User: The target is a TIGR01244 family phosphatase from Hyphomicrobiales.

Target sequence: MFFFRGSKPSIRKIDDRCSISGQIGVDDVKAIAEAGFKAIVCSRPDNEQSGQPAFADIAREARKHGLAAAHIPVSGFLTQSQAMRFRETMDAVDGPVLVYCLSGARAASLYSTYRK

Starting binder: MSLEEMFDRMLDELERLVREGDSNLFAFLYYQVADAAIRLGPSDRIRRRLDRIRARARRKFAKDKLVQFVLEGADRPQ

Co-folded model of the target and the binder:
């Protein structure tokens, strides 16, 4: 396990395609790539809280490690457009994907619209 | 139209999804209802009804890791 409880985000495996976490940092991206993930999907809008890592910084680091990165920000109700964008993103990636937001709740809701 | 009526209709649907075993649609709808309950603050009656649905879903979907994750996060911010 490359993440320790406490100061690092806990990644919860849902199935072979999806794991969910709360907010990650730029410094977490290398370990995520080394764990075998092929993409990172952020469902958290930028600027929700002071000190929040910007998605662009996560995505830049992801690119350095060969990971795809997508931003599908969700606030409030999940829209059909967001679900369609998520399906397209998941379909474009062959392998496990990490989906995150603040707590993982929005990420779980997105995955519920894709899962078989 | 009232807040209470809106919640009762959503909770009726959640109960149906538990009975039918539709874990994906349950996880999706449950997230929406739980988020609305945090934001809108419905009555204690509605909160207790939601708690009973949560308990039923924990048992019905005990092996579904997505549903269990969603139920564990019911009181968290998004």
């Amino acid at each position: 396990m490359f993440f320790f409880r406490g100061s690092k985000p806990s990644i919860r495996k849902i199935d072979d395609r999806c794991s969910i976490s709360g907010q990650i940092g730029v410094d977490d991206v290398k370990a995520i790539a080394e764990a075998g993930f092929k993409a990172i999907v952020c469902s958290r809008p930028d600027n929700e809280q002071s000190g929040q890592p910007a998605f662009a910084d996560i995505a830049r680091e992801a690119r350095k490690h060969g990971l795809a990165a997508a931003h599908i920000p969700v606030s409030g109700f999940l829209t059909q457009s967001q679900a369609m964008r998520f399906r397209e993103t998941m379909d474009a990636v062959d392998g496990p994907v990490l989906v995150y937001c603040l707590s993982g709740a929005r990420a779980a809701s997105l995955y519920s619209t894709y899962r078989k | 139209m009232s807040l209470e009526e809106m919640f009762d209709r959503m909770l009726d649907e959640l109960e149906r999804l538990v009975r039918e075993g539709d874990s994906n649609l349950f996880a999706f709808l449950y997230y929406q209802v739980a988020d609305a309950a945090i934001r809108l603050g419905p009555s204690d009656r509605i909160r207790r009804r939601l708690d009973r649905i949560r308990a039923r879903a924990r048992r019905k979907f005990a092996k579904d890791k997505l549903v269990q994750f969603v139920l564990e996060g019911a009181d968290r911010p998004q």

All structures and binding effects here are computed predictions, not laboratory measurements.

Is F69W in the binder a gain or a loss?

Expert: Seemingly a large loss in predicted binding. In helix 4, F69 rests against target R12, I20, G104 and A108. Tryptophan keeps these, adds S103 and hydrogen-bonds to the G104 backbone, while the binder's tail loses hold of target S103 and R106. The larger ring may crowd this spot.

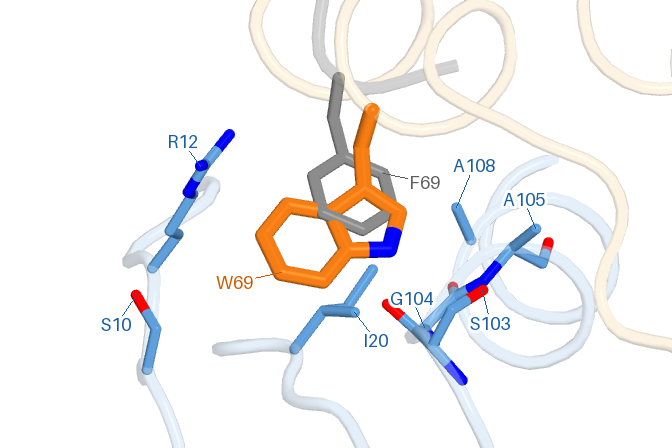
F69W near target R12, I20, G104 and A108, with the old side chain gray, the new one orange and target residues blue. Dashes in these pictures mark polar contacts in a single prediction; a bond that most other predictions lack is treated as absent in the text.

User: Would dropping K65P/F69V mean missing a better binder?

Expert: Yes, predicted binding improves, making this the template for further changes. Proline keeps lysine's contact with target I14 and may steady the start of helix 4. Valine gives up target I20, but binder V70 now reaches target A108, suggesting a closer fit. Neither change can be credited alone. The tail lets go here too, so that hardly explains F69W.

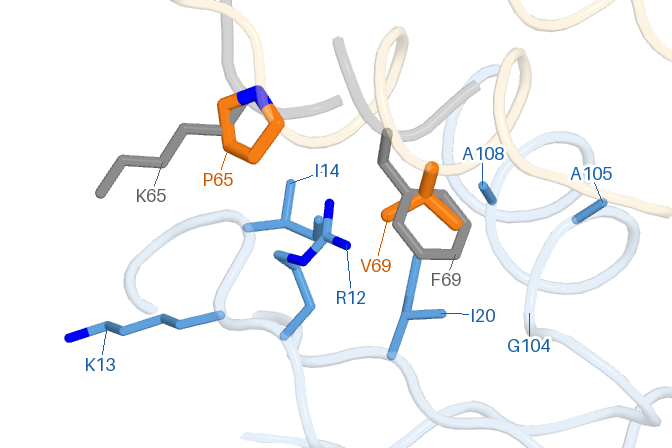
K65P/F69V near target R12, I14, I20 and A108.

User: Say whether N24Y/F28S hurts or helps.

Expert: It hurts predicted binding badly. In the template's helix 2, N24 hydrogen-bonds to target R115, and F28 lies against target L78 and T113. The mutant has no reliable modelled placement, so its contacts are unknown.

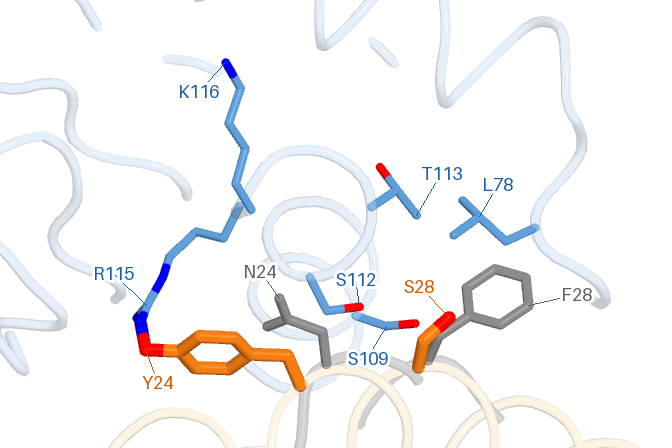
N24Y/F28S near target L78, T113 and R115.

User: Is N24Y alone a gain or a loss?

Expert: A large predicted loss. Tyrosine touches target S112, R115 and K116, but trades asparagine's hydrogen bonds to R115 for bonding to the S112 backbone. The compact amide probably suits R115 in a way the ring cannot.

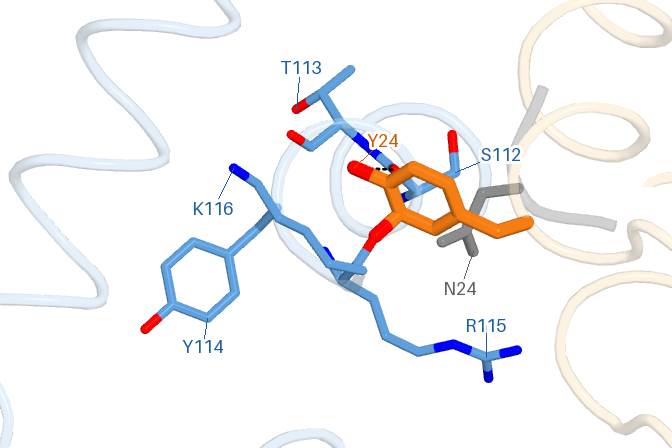
N24Y near target S112, R115 and K116.

User: I'm tempted to drop G73N. Would I miss a better binder?

Expert: Yes, it is predicted to bind better and becomes the template. Glycine in helix 4 only grazes target S103 and A105, whereas asparagine settles against them, plausibly filling a gap. Binder Q78 also gains a hydrogen bond to target S103.

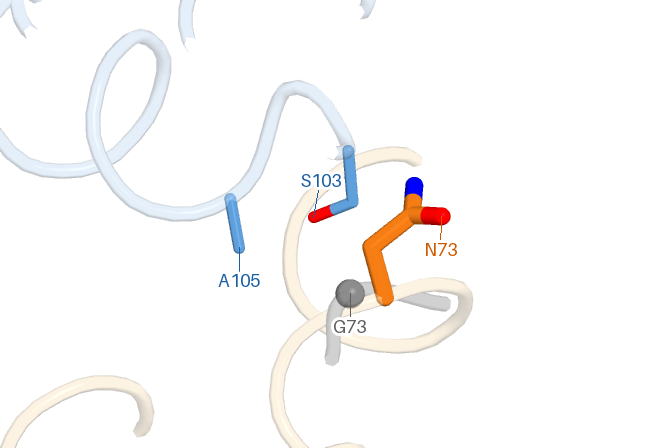
G73N near target S103 and A105.

User: Does N24W/Y31F hurt or help?

Expert: It hurts greatly, the predictions say. Tryptophan lies against target Y111, S112, Y114 and K116 instead of R115, which also loses binder S23, D64 and L66. In helix 2, phenylalanine keeps Y31's contacts with target A105, R106 and S109 but lacks the hydroxyl to bond with the target's G76 backbone. Either change could contribute.

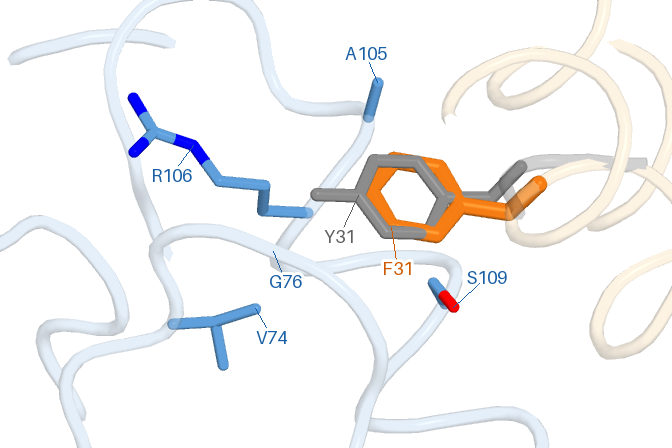
Y31F near target G76, A105, R106 and S109.

User: Would you call P65L a gain or a loss?

Expert: Seemingly a loss in modelled binding. Proline sits against target I14, while leucine only brushes R12, K13 and I14. The rigid ring may position helix 4 better than a longer, flexible side chain does.

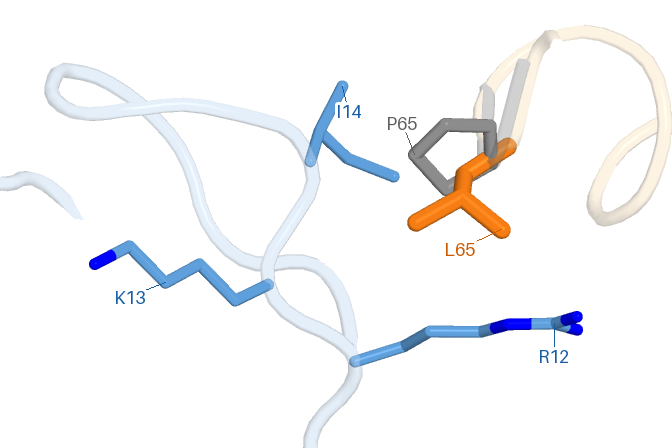
P65L near target R12, K13 and I14.

User: If I drop F28I/Y31W, do I miss a better binder?

Expert: No, predicted binding falls steeply. Isoleucine touches target S112 and T113 but loses phenylalanine's hydrophobic partner, L78. Tryptophan adds contact with target V74 and G76 but forfeits the hydrogen bond to G76. The original rings seem to fit better, though the blame cannot be divided.

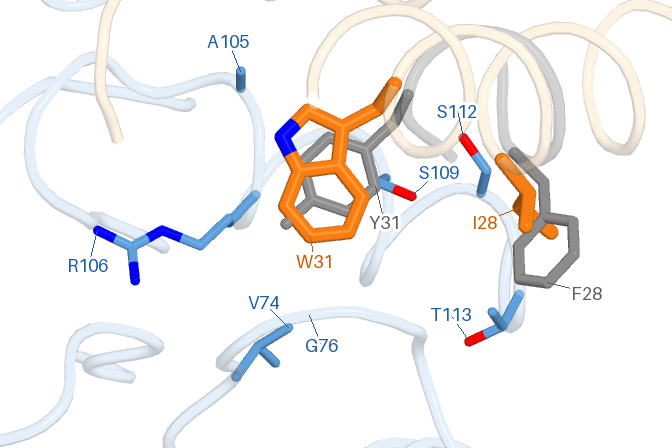
F28I/Y31W near target V74, G76, S112 and T113.

User: Say whether D51E hurts or helps.

Expert: Neither; predicted binding is about the same, so the template stays. This helix 3 position keeps its charge and has no lasting contact with the target either way.

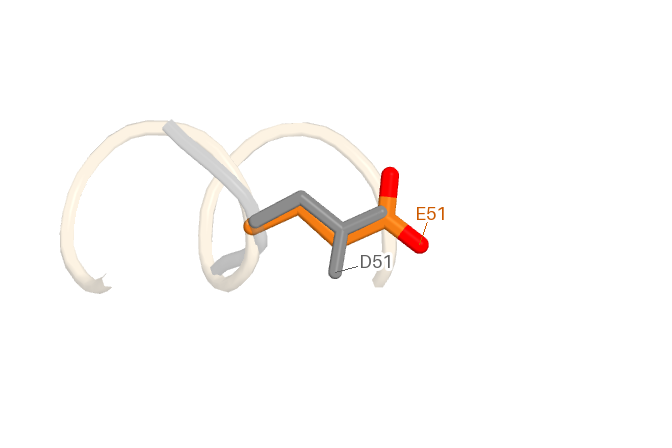
D51E, with no target residue close enough to draw.

User: Is P65K/N73S a gain or a loss?

Expert: A predicted loss. Lysine still touches target I14 but lacks proline's rigidity. The shorter serine keeps target A105 and loses S103, as does binder Q78. Either change might be responsible.

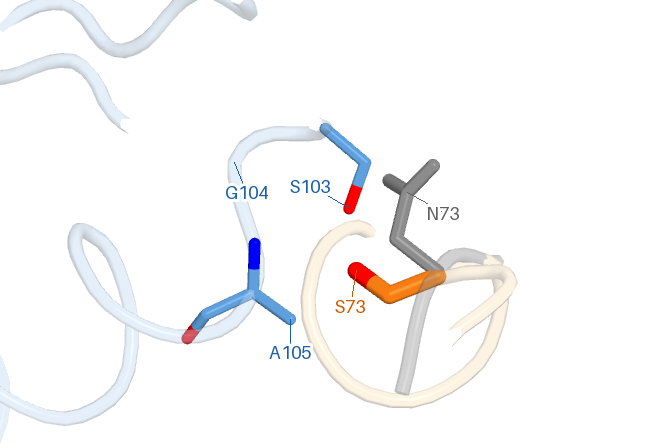
N73S near target S103 and A105.

User: Would dropping N24D/V69D cost me a better binder?

Expert: No, it is predicted to bind far worse, with no dependable placement on the target. Aspartate might seem attractive beside target R115 and R12. However, it lacks N24's hydrogen-bond donor and puts charge where V69 meets the target's nonpolar A108. Those are possible reasons only.

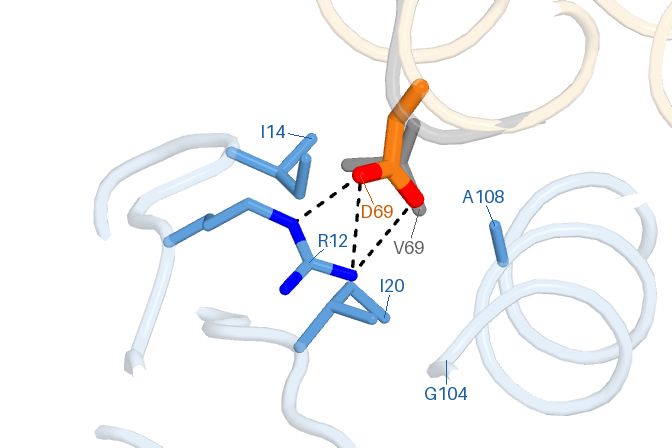
V69D near target R12, I20 and A108.

User: Does Y31W/Q78M hurt or help?

Expert: It hurts modelled binding considerably. Tryptophan again touches target V74 and G76 without hydrogen-bonding to G76, and now loses S109. In the tail, methionine gives up glutamine's hydrogen bond to target S103 and contact with R106. Lost polar pairing may matter at either position.

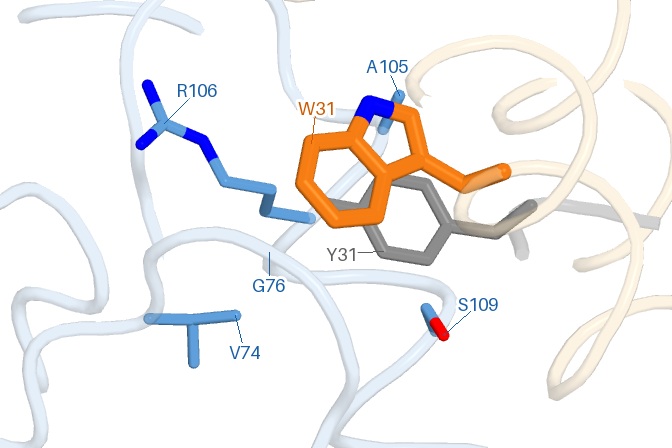
Y31W near target V74, G76 and S109.

User: In your view, is S23A/D35S a gain or a loss?

Expert: A predicted gain, and it becomes the template. Both changes are in helix 2. Alanine gives up serine's hydrogen bond to target R115. D35 only skims target G76, whereas S35 meets F77; binder R39 also reaches F77, and binder Q32 rests against target L78. Removing a charge beside this hydrophobic loop may help, though neither change is tested alone.

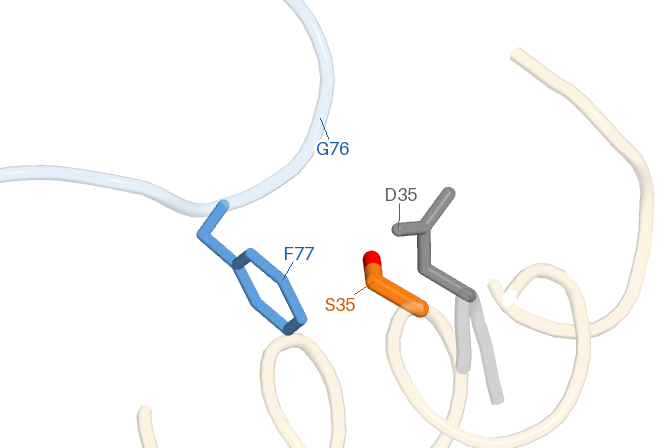
D35S near target G76 and F77.

User: I'm tempted to drop Q32L. Would I miss a better binder?

Expert: No, expected binding declines. In helix 2, glutamine lies against target F77 and L78 and hydrogen-bonds to the L78 backbone. Leucine keeps only F77. Even this greasy loop apparently rewards a polar partner for its backbone.

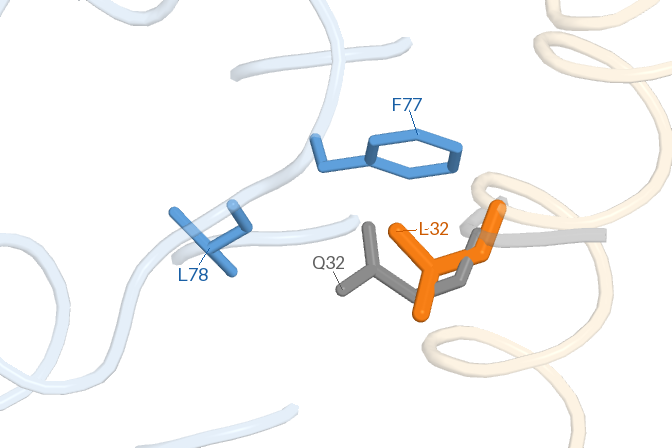
Q32L near target F77 and L78.

User: Say whether Q32L/R76T hurts or helps.

Expert: It hurts, by prediction. Leucine again loses target L78, and binder S35 and R39 leave target F77. In the tail, R76 only grazes target S103, and threonine makes no lasting contact. Q32L could account for the decline by itself.

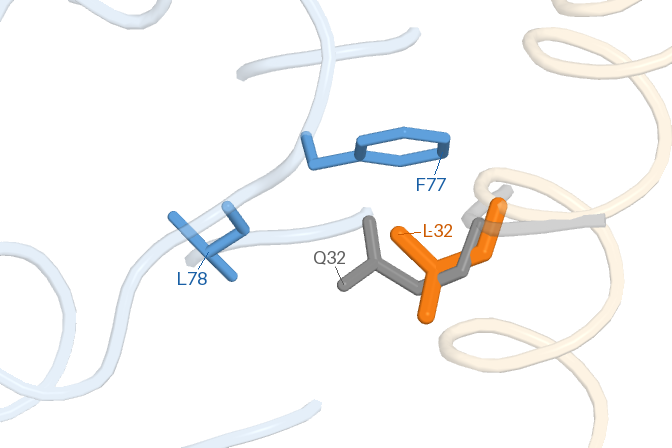
Q32L, from the Q32L/R76T mutant, near target F77 and L78.

User: Is V18L/I38L a gain or a loss?

Expert: Seemingly a wash in predicted binding, so the template stays. These conservative changes in helices 1 and 2 have no persistent target contact before or after.

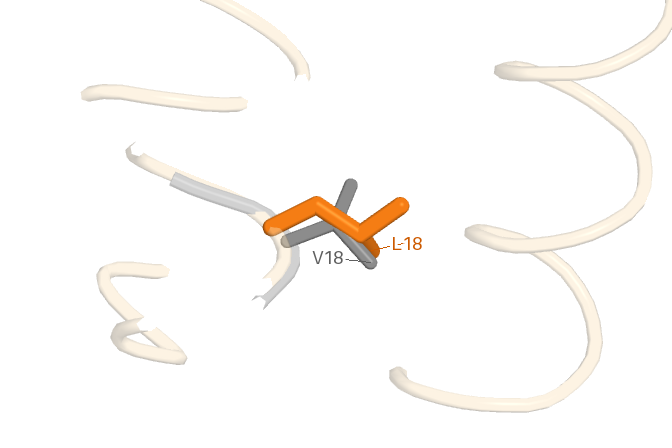
V18L, with no target residue close enough to draw.

User: Which design is best overall, and what does this target want?

Expert: The best carries S23A/D35S/K65P/F69V/G73N. It is predicted to bind far better than the starting design, with a confidently modelled interface.

Its sequence: MSLEEMFDRMLDELERLVREGDANLFAFLYYQVASAAIRLGPSDRIRRRLDRIRARARRKFAKDPLVQVVLENADRPQ

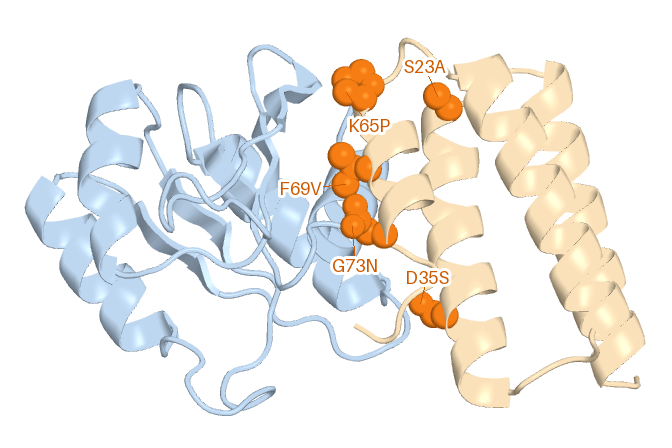
The final complex, with the target pale blue, the binder pale orange and side chains that differ from the start as orange spheres.

The predictions favor a binder that holds the target with helices 2 and 4. On helix 2, they favor amides: N24 for target R115 and Q32 for the target's L78 backbone. The best design also keeps aromatic F28 against target L78 and T113, keeps Y31's hydroxyl for target G76, and places small, neutral S35 by target F77, though these are only varied alongside other changes.

On helix 4, they favor rigid P65 by target I14, compact V69 by target A108, and N73 against target S103 and A105, with the tail's Q78 also bonding to S103. Binder L66 supplies hydrophobic contact, and binder D64 and E72 form salt bridges with target R115 and R12, respectively; these three go untested.

The predictions argue against bulky rings at binder position 24, tryptophan at 69, leucine at 32 or 65 and, less certainly, tryptophan at 31 or aspartate at 24 or 69. They favor close fit and preserved backbone hydrogen bonds over added bulk.